The target is the YhjQ protein of Leptospira, or possibly one domain of it: MKIFRKTKKRIISLLGHKGGIGKTICTTGLGQALAYLGFDVVLMDFEENNNLTGISLNNHPDFANVHQRNLYTAINGRHSLNEVVWKGSHHGCDVIPTTGKIQQLDFMLYSDRSLSIRLSEEIVKLEYDYIILDVHPSLNSSMRFAISISDLILTPLQEDSQNADGIQRVYEEIKIISEESRRTIPMLIVPNNISSSKEELMNLVAKGMGIKTTNSIIYNNEGIKNAKNLKQPLNPKSIGFSYFTNLAKEIHAL

The starting design is a minibinder of 92 residues: GQQALLDFLREYMKQYKAQFGALLPEVMEQFRQFLEANAGEDGVEVFKRFVRAKMKANEALSDAERKRRVLLLMYMAMGTVSFMIAEDAANQ

Predicted structure:
Amino acid sequence: MKIFRKTKKRIISLLGHKGGIGKTICTTGLGQALAYLGFDVVLMDFEENNNLTGISLNNHPDFANVHQRNLYTAINGRHSLNEVVWKGSHHGCDVIPTTGKIQQLDFMLYSDRSLSIRLSEEIVKLEYDYIILDVHPSLNSSMRFAISISDLILTPLQEDSQNADGIQRVYEEIKIISEESRRTIPMLIVPNNISSSKEELMNLVAKGMGIKTTNSIIYNNEGIKNAKNLKQPLNPKSIGFSYFTNLAKEIHAL
Amino acid sequence: GQQALLDFLREYMKQYKAQFGALLPEVMEQFRQFLEANAGEDGVEVFKRFVRAKMKANEALSDAERKRRVLLLMYMAMGTVSFMIAEDAANQ
């Protein structure tokens, strides 16, 4: 029988300057690595693109019915949050999927304060060592909700020319919410898909933002790219997976 | 070479002109002069040395002015990364 363990950075949100498969691969890679290390993990899909849902549940025998049981059906009162947890993903994590109705979730969170309180309480009560949200950066109420409940915000930094401005905007929003809640919500930059030739300049970019960066780096890697393209878990024996186990160990030690 | 990086950065940094005002052309001119003093070397390697020198010089400034100059250098570094990506694409 597995004993549930409390962790310091239990609720983690992945936030980028824009949505995309790269951020979602960080979510599934980190989740897979934490599960591999023996932690109970649930991933929550807060993205309009539903990439997390597709990547995590594409081989699930009941996947055709995802539209009947997902985050939206919990939010609209048809299900409790526990009832929309999907077990048995090929990443070793449980998953709370979403469908293309995320704009409705964002509107409901904007218009109904009691909903955000209830959803927060239901998330906190989930019996997992780690709860990881893959969050869409342009859904204002959903993004603010995710930040407000998180113990840690992780933001991928990639070699995208507009990435730095987007990360600065996320940082400023976290500062506003931290002041409003009178709680410091820490943020870490995760260097992602970094070629070794650009590592020094990317470190300067992160340093210039004044935001802490993980020691772990997710380097450019063909195995990660192939797993992403095939919507498959990472090979646990691969070098690419080791980047995520290093990140998972670093996060757990915070 | 060096002129290609400088031209690229001049265009890239226009988006930050309102944020940095007169500091932007000042630092860009300092970089141009630094490139000239290191003619013949790879522009990206010269840029890295320029940033290291400026970070050291900035240590003597007030906290507010140091942070402003560090932030400007950060955007120039991102522009240089963008240049390297464009160069890599052109060489394929």
């Amino acid at each position: 029988m597995k004993i549930f363990r409390k962790t310091k950075k239990r609720i983690i949100s992945l936030l980028g300057h824009k949505g995309g498969i790269g951020k979602t691969i960080c979510t599934t890679g980190l989740g897979q690595a934490l599960a591999y290390l023996g932690f109970d993990v649930v991933l929550m899909d807060f993205e309009e693109n539903n990439n997390l849902t597709g990547i995590s549940l594409n081989n699930h025998p009941d996947f055709a019915n995802v539209h009947q049981r997902n985050l939206y059906t919990a939010i609209n009162g048809r299900h409790s949050l526990n009832e929309v947890v999907w077990k048995g993903s090929h990443h070793g994590c449980d998953v709370i999927p979403t469908t293309g109705k995320i704009q409705q979730l964002d509107f409901m969170l904007y218009s109904d304060r009691s909903l955000s309180i209830r959803l927060s309480e239901e998330i906190v009560k989930l019996e997992y060592d780690y709860i990881i949200l893959d969050v869409h950066p342009s859904l204002n109420s959903s993004m603010r909700f995710a930040i407000s409940i998180s113990d840690l915000i992780l933001t991928p930094l990639q070699e995208d020319s507009q990435n730095a401005d987007g990360i600065q905007r996320v940082y400023e929003e976290i500062k506003i919410i931290s002041e409003e809640s009178r709680r410091t919500i820490p943020m870490l930059i995760v260097p992602n898909n970094i070629s070794s030739s650009k590592e020094e300049l990317m470190n300067l970019v992160a340093k210039g933002m004044g935001i802490k960066t993980t020691n772990s780096i997710i380097y450019n890697n063909e195995g990660i790219k192939n797993a992403k393209n095939l919507k498959q878990p990472l090979n646990p024996k691969s070098i690419g997976f080791s980047y995520f186990t290093n990140l998972a160990k670093e996060i757990h030690a915070l | 070479g060096q002129q290609a990086l400088l031209d690229f950065l001049r265009e890239y940094m226009k988006q930050y002109k309102a944020q940095f005002g007169a500091l932007l052309p000042e630092v860009m001119e300092q970089f141009r002069q630094f490139l000239e003093a290191n003619a013949g070397e790879d522009g990206v390697e010269v840029f890295k040395r320029f940033v290291r020198a400026k970070m050291k010089a900035n240590e003597a400034l007030s906290d507010a002015e140091r942070k402003r100059r560090v932030l400007l250098l950060m955007y120039m570094a991102m522009g240089t990364v963008s240049f390297m990506i464009a160069e890599d694409a052109a060489n394929q």

The site on the target has two parts. One is a polar loop, Gln158 to Ala164, leading into a helix that carries Asp165 and Gln168. The other is a helical stretch from Ser197 to Met209, where the nonpolar Leu201, Met202, Leu204 and Val205 lie among the charged Lys198, Glu200 and Lys207.

In the starting binder, helix 1 offers hydrogen bonds to the first part, helix 3 lies against the second, and helix 4 spans both. All structures and binding outcomes described here come from computation, and none has been measured.

## Design 1: position 75

Changing tyrosine 75 to alanine, in helix 4 of the binder, is predicted to be harmful. In the starting design, Tyr75 forms a hydrogen bond with the target's Asp165. Alanine has neither the reach nor the hydroxyl group to serve that carboxylate, which may explain the loss, although the variant cannot be placed reliably on the target. Tyr75 stays.

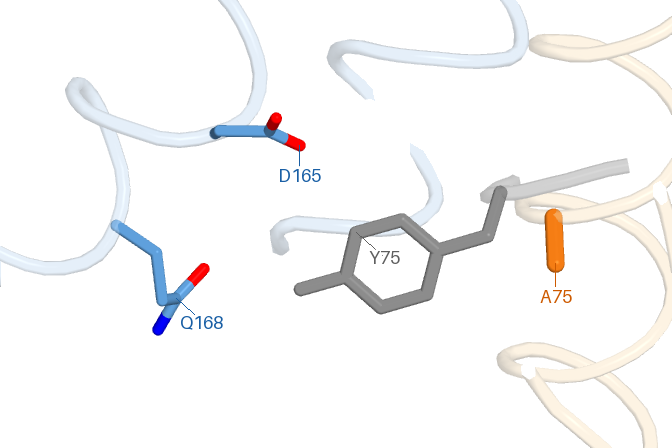
Tyrosine 75 to alanine, with the old side chain in gray, the new one in orange, and the target's Asp165 and Gln168 in blue. Each close-up shows one of several predicted models, with close polar atoms joined by dashes; only those that persist from model to model count as bonds in the text.

## Design 2: position 77

The substitution of alanine 77 to tyrosine, also in helix 4, is predicted to be very harmful. Ala77 makes only glancing contact with the target's Leu201, Leu204 and Val205. Such light contact can suggest a space waiting to be filled, but it can also mean that two helices pass closely with room for little more than a methyl group. The outcome favors the second reading, though the tyrosine variant has no dependable modelled position to confirm it.

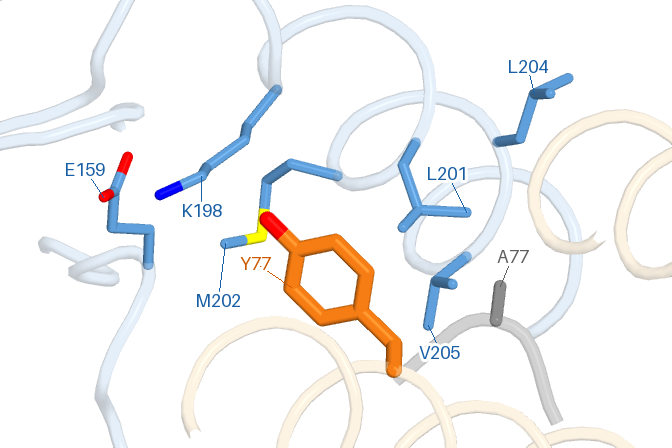
Alanine 77 to tyrosine, shown with target residues including Leu201, Leu204 and Val205.

## Design 3: position 74

Methionine 74 to glutamate, again made on the starting design, is predicted to be strongly harmful. From helix 4, Met74 rests against the target's Ala164, Val205 and Gly208, none of which can offer a countercharge. Where the glutamate would sit is uncertain, but removing water from a carboxylate on so nonpolar a surface is likely to be costly.

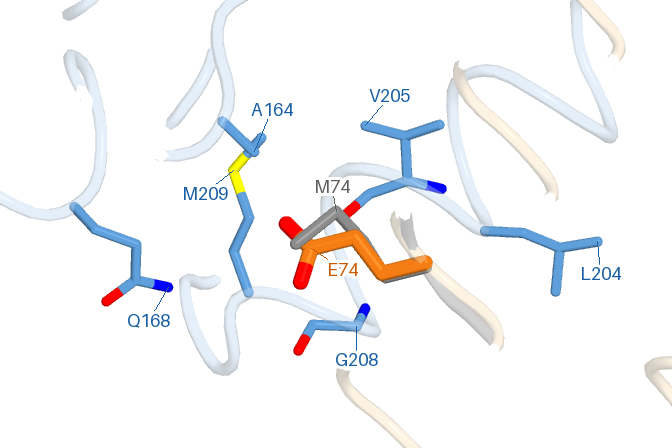
Methionine 74 to glutamate, near the target's Ala164, Val205, Gly208 and Met209.

## Design 4: position 74

Taking methionine 74 to leucine is also predicted to be very harmful, and yields no trustworthy arrangement of the complex. Leucine is nonpolar, so charge cannot be the whole story at this position. Methionine is unbranched and flexible, and may thread between the target's Ala164, Val205 and Gly208 where a forked side chain cannot. The starting design remains the best so far.

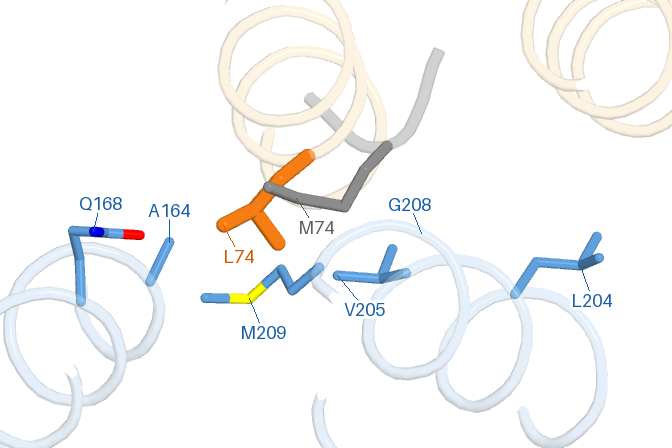
Methionine 74 to leucine, with the target's Ala164, Val205 and Gly208 among the surrounding residues.

## Design 5: position 80

With threonine 80 changed to aspartate in helix 4, the predicted effect is severely harmful. Thr80 leans on the target's Leu201, and although threonine is polar, it has a methyl group suited to such a neighbor. Aspartate lacks that group and brings a full charge, probably a poor match for leucine. The variant's own contacts cannot be assigned with confidence.

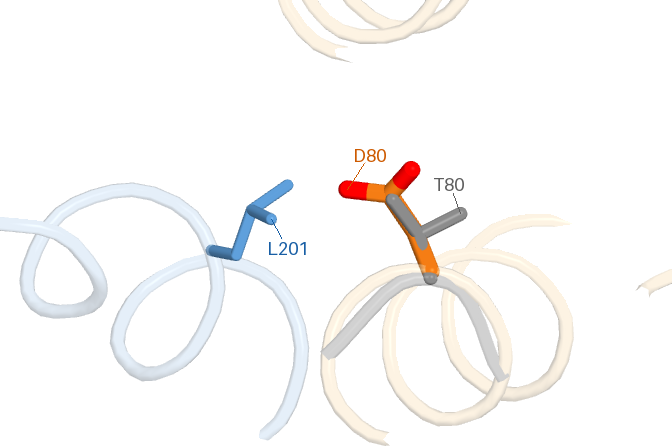
Threonine 80 to aspartate beside the target's Leu201, with the variant laid onto the earlier design's pose.

## Design 6: position 77

Alanine 77 to tryptophan is predicted to be highly harmful relative to the starting design. The largest side chain replaces a methyl group that only brushes the target's Leu201, Leu204 and Val205, and no convincing complex results. As with tyrosine, the likely difficulty is that a rigid ring keeps helix 4 from settling against the target helix, however well its nonpolar character suits these neighbors.

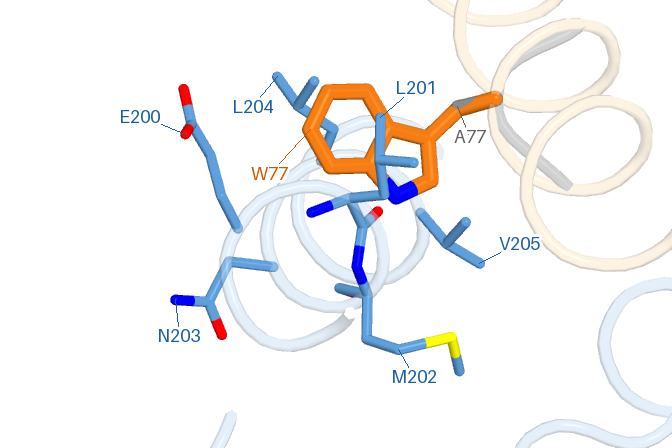
Alanine 77 to tryptophan, superimposed on the earlier design's pose, with the target's Glu200 through Val205.

## Design 7: position 70

The change of valine 70 to asparagine, in helix 4, is predicted to be helpful. Both residues merely graze the target's Gly208. Elsewhere, the binder's Lys48 gains contact with the target's Leu204, while the binder's Glu45 comes near the like charge of the target's Glu200. An amide may suit the edge of the interface better than valine does, but these mixed changes give no clear explanation. This becomes the best design so far, and Asn70 is carried forward.

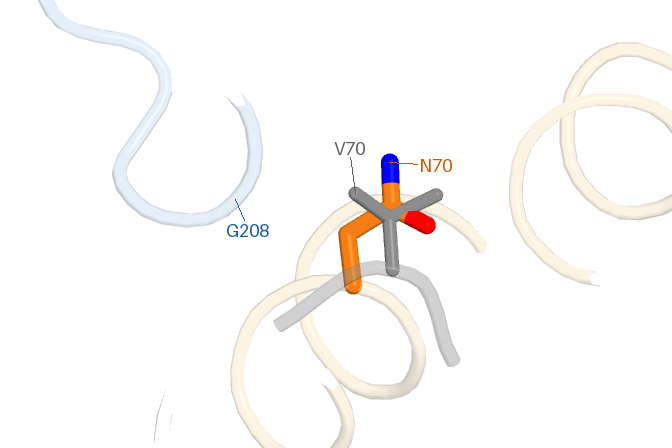
Valine 70 to asparagine, next to the target's Gly208.

## Design 8: positions 55 and 78

Methionine 55 to threonine and methionine 78 to lysine, made together, are predicted to be very harmful. In helix 3, Met55 lies along the target's Lys207, whereas the shorter threonine finds no consistent partner. In helix 4, Met78 covers the target's Asp160, Ser161 and Val205, and lysine exchanges these for Ala164.

Contacts also lapse between the binder's Tyr12 and the target's Ser161, and between the binder's Lys48 and the target's Leu204. Lost packing is a plausible cause, but the blame cannot be divided between the substitutions. Neither is kept.

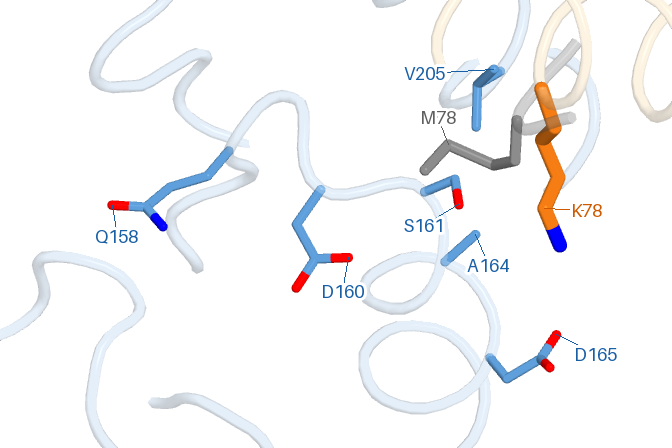
Methionine 78 to lysine, shown with the target's Asp160, Ser161, Ala164 and Val205.

## Design 9: positions 16 and 77

This design combines tyrosine 16 to arginine with alanine 77 to phenylalanine, and the pair is predicted to be strongly harmful. In the best design so far, Tyr16 of helix 1 lightly meets the target's Asp165, as Ala77 does the target's Leu201 and Val205. Arginine could in principle pair with the aspartate, but the complex is too uncertain to show whether it does. The result agrees with those for other rings at position 77, although Arg16 may contribute.

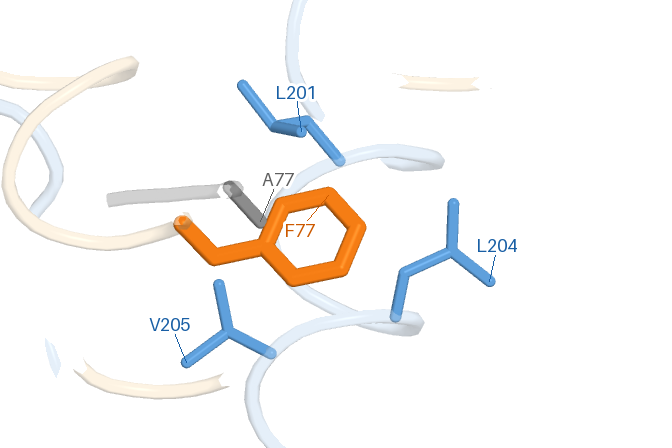
Alanine 77 to phenylalanine, facing the target's Leu201, Leu204 and Val205.

## Design 10: positions 12 and 78

Changing both tyrosine 12 and methionine 78 to asparagine is predicted to be harmful. Tyr12, in helix 1, sits against the target's Ser161, while Asn12 makes no lasting contact. Asn78 only skims the target's Ser161, Gln162 and Val205, in place of methionine's closer packing. Both amides may simply be too short to span the gap, and the design with Asn70 alone remains the best so far.

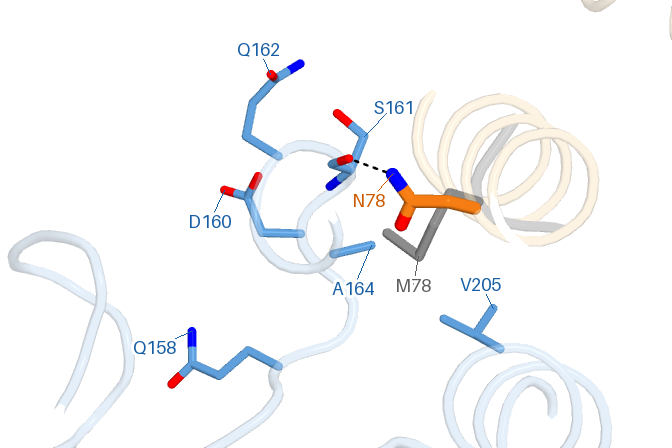
Methionine 78 to asparagine, near the target's Asp160, Ser161, Gln162 and Val205.

## Design 11: position 88

Aspartate 88 to glutamate, near the end of helix 4, is predicted to be very helpful. Either residue forms a salt bridge with the target's Lys198, so the partner is unchanged. Glutamate's extra methylene group may let the charges meet with less strain, though the contacts alone do not account for so large a gain. Glu88 joins Asn70 in the best design so far.

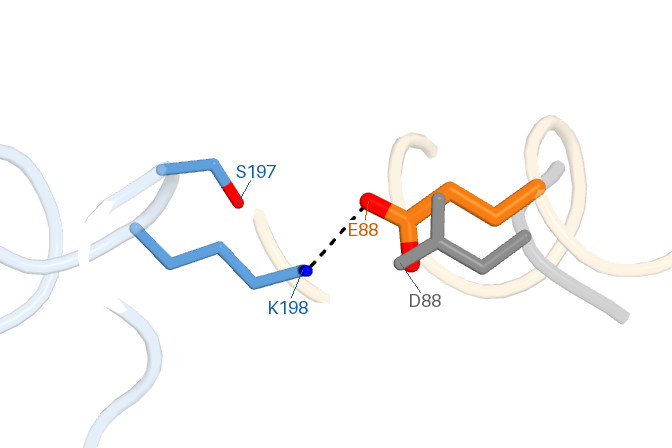
Aspartate 88 to glutamate, with the target's Ser197 and Lys198.

## Design 12: position 70

Lengthening asparagine 70 to glutamine is predicted to be highly harmful. The faint contact with the target's Gly208 persists, and the differences appear at the target's loop. There the binder's Tyr12 loses Ser161 and its Met78 loses Asp160 and Ser161, while its Ile85 picks up Asp160. This suggests a shift in how the binder sits, for no evident local reason. Polarity alone seems insufficient at position 70, and Asn70 is retained.

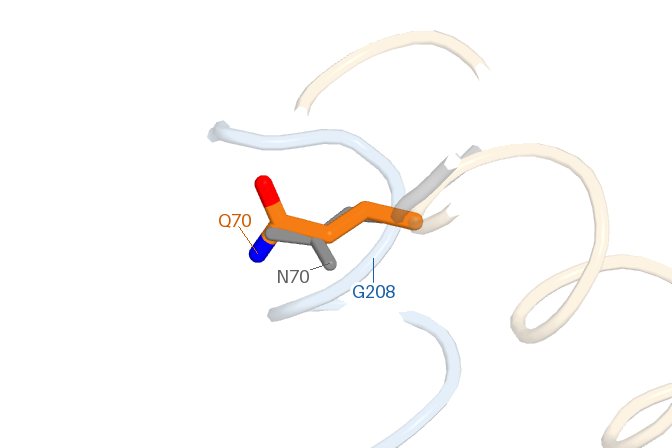
Asparagine 70 to glutamine, beside the target's Gly208.

## Design 13: position 55

The substitution of methionine 55 to leucine is predicted to be harmful. Leucine still lies against the target's Lys207, whose long hydrocarbon stem can accept a nonpolar partner, but the binder's Tyr12 no longer rests on the target's Ser161. The branched side chain may seat helix 3 a little differently, though the local contacts leave the result unexplained. Met55 stays.

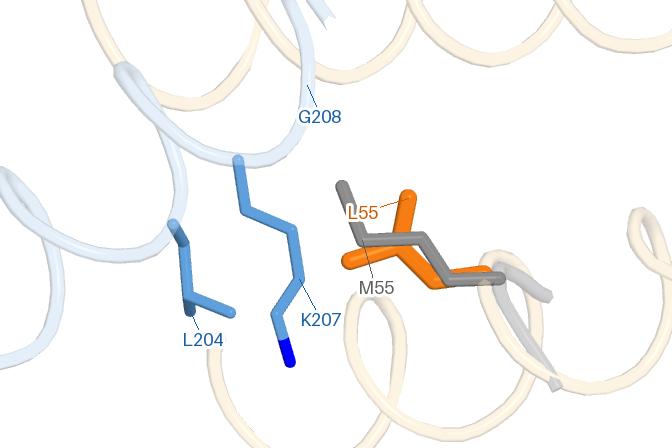
Methionine 55 to leucine, shown with the target's Leu204, Lys207 and Gly208.

## Design 14: position 48

In helix 3, lysine 48 to tyrosine is predicted to be severely harmful. Lys48 does two jobs: its chain lies across the target's Glu200, Leu201 and Leu204, and its charged tip forms a salt bridge with Glu200. Tyrosine preserves the packing but cannot supply the charge, and the bridge from the binder's Arg52 to Glu200 disappears too. Covering that carboxylate while removing its positive partners probably explains the penalty. Lys48 is kept.

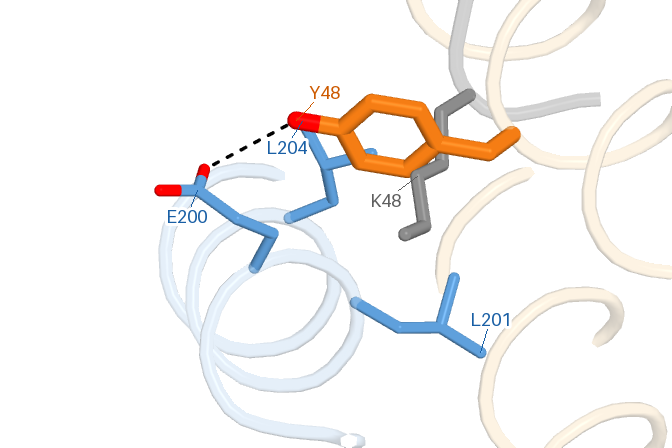
Lysine 48 to tyrosine, against the target's Glu200, Leu201 and Leu204.

## Design 15: positions 55 and 78

Pairing methionine 55 to phenylalanine with methionine 78 to alanine is predicted to be harmful. Phe55 settles on the target's Leu204 instead of Lys207. Met78, in the best design so far, reaches the target's Asp160, Ser161, Ala164, Met202 and Val205, whereas alanine has only marginal contact with Gln162 and Val205.

The binder's Ile85 gains the target's Glu159, but its Tyr12 loses the target's Ser161. Removing a side chain that links both parts of the site may be the cost, although Phe55 could share responsibility. Both methionines are retained.

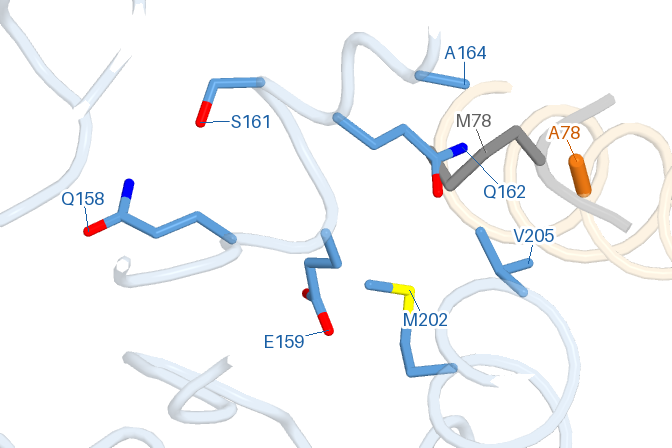
Methionine 78 to alanine, among target residues including Ser161, Gln162, Met202 and Val205.

## Design 16: positions 52 and 74

Together, arginine 52 to isoleucine and methionine 74 to glycine are predicted to be helpful. In helix 3, Ile52 gives up arginine's salt bridge to the target's Glu200 and only brushes Glu200 and Leu204. Gly74 trades methionine's packing against the target's Val205, Gly208 and Met209 for slight contact with Leu204, Val205 and Gly208.

The gains appear in the binder's helix 1. Tyr12 forms a hydrogen bond to the backbone of the target's Gln162, Gln15 forms one to the target's Asn163, and Tyr16 presses against the target's Asp165. In exchange, the binder's Tyr75 loses its hydrogen bond to Asp165, and its Tyr12 and Met78 leave the target's Ser161 and Asp160, respectively.

Less bulk may allow the binder to reseat against the loop, but neither substitution can be credited alone. Both are carried into the best design so far.

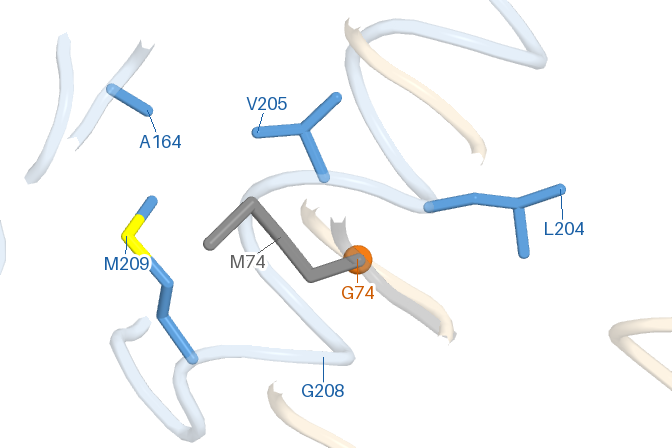
Methionine 74 to glycine, with the target's Leu204, Val205, Gly208 and Met209.

## Design 17: position 74

Changing glycine 74 to asparagine is predicted to be very harmful. Where glycine hardly meets the target, Asn74 forms a hydrogen bond to the backbone of the target's Val205 and rests on Gly208. Yet helix 1 loses its recent gains: the binder's Gln15 releases the target's Asn163, Tyr16 stops packing against the target's Asp165, and Tyr12 bonds to the side chain of the target's Gln162 instead of its backbone. The added local contacts appear to come at the expense of the wider fit, and Gly74 stays.

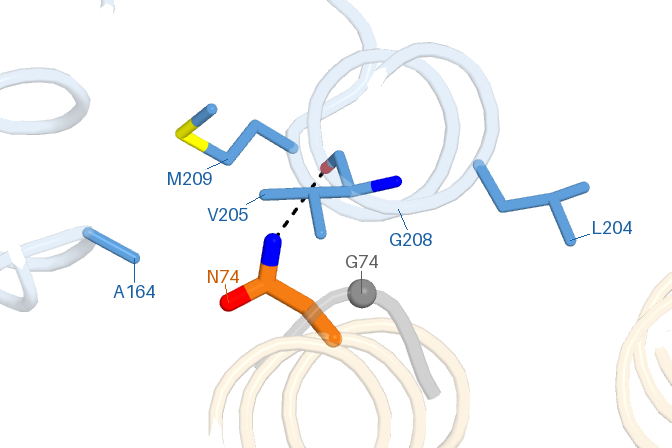
Glycine 74 to asparagine, near the target's Ala164, Val205 and Gly208.

## What the predictions favor

The best design overall is design 16: GQQALLDFLREYMKQYKAQFGALLPEVMEQFRQFLEANAGEDGVEVFKRFVIAKMKANEALSDAERKRRNLLLGYMAMGTVSFMIAEEAANQ

It differs from the starting design by Ile52, Asn70, Gly74 and Glu88. It is predicted to bind far better, and its interface is modelled with confidence.

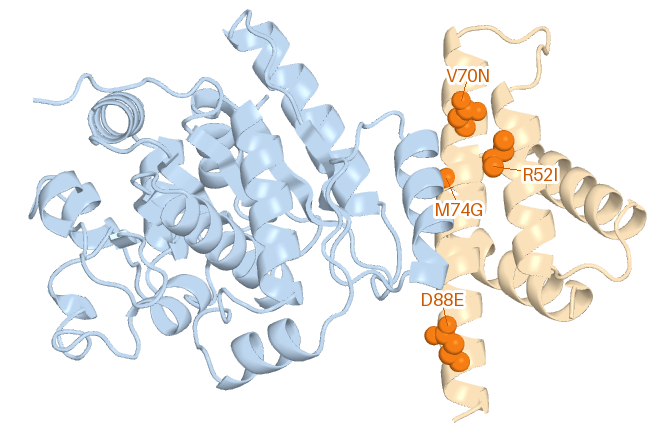
The whole final complex, with the target in pale blue, the binder in pale orange, and the side chains that differ from the start as orange spheres.

The predictions favor a largely nonpolar face against the target's Leu201, Met202, Leu204 and Val205, supplied by the binder's Phe47, Val51, Ala77, Met78, Thr80 and Val81. Within it, they favor a small residue at 77, threonine over aspartate at 80, and apparently a long, flexible, nonpolar chain at 78, although that position is varied only alongside others. Methionine is also preferred at 55, against the target's Lys207.

Around this face, the favored binder matches the target's charges, with Lys48 for the target's Glu200 and Glu88, in preference to aspartate, for the target's Lys198. Its Tyr12, Gln15 and Tyr16 provide hydrogen bonds to the target's Gln162, Asn163 and Asp165. Near the target's Gly208, asparagine fares best of the residues tried at 70, and glycine at 74 when accompanied by Ile52.

The predictions argue against aromatic rings at binder position 77, glutamate, leucine or asparagine at 74, glutamine at 70, cutting Tyr75 back to alanine, and trading the charge of Lys48 for a ring. Overall, they favor side chains that let the binder meet the target's helix and its polar loop at the same time.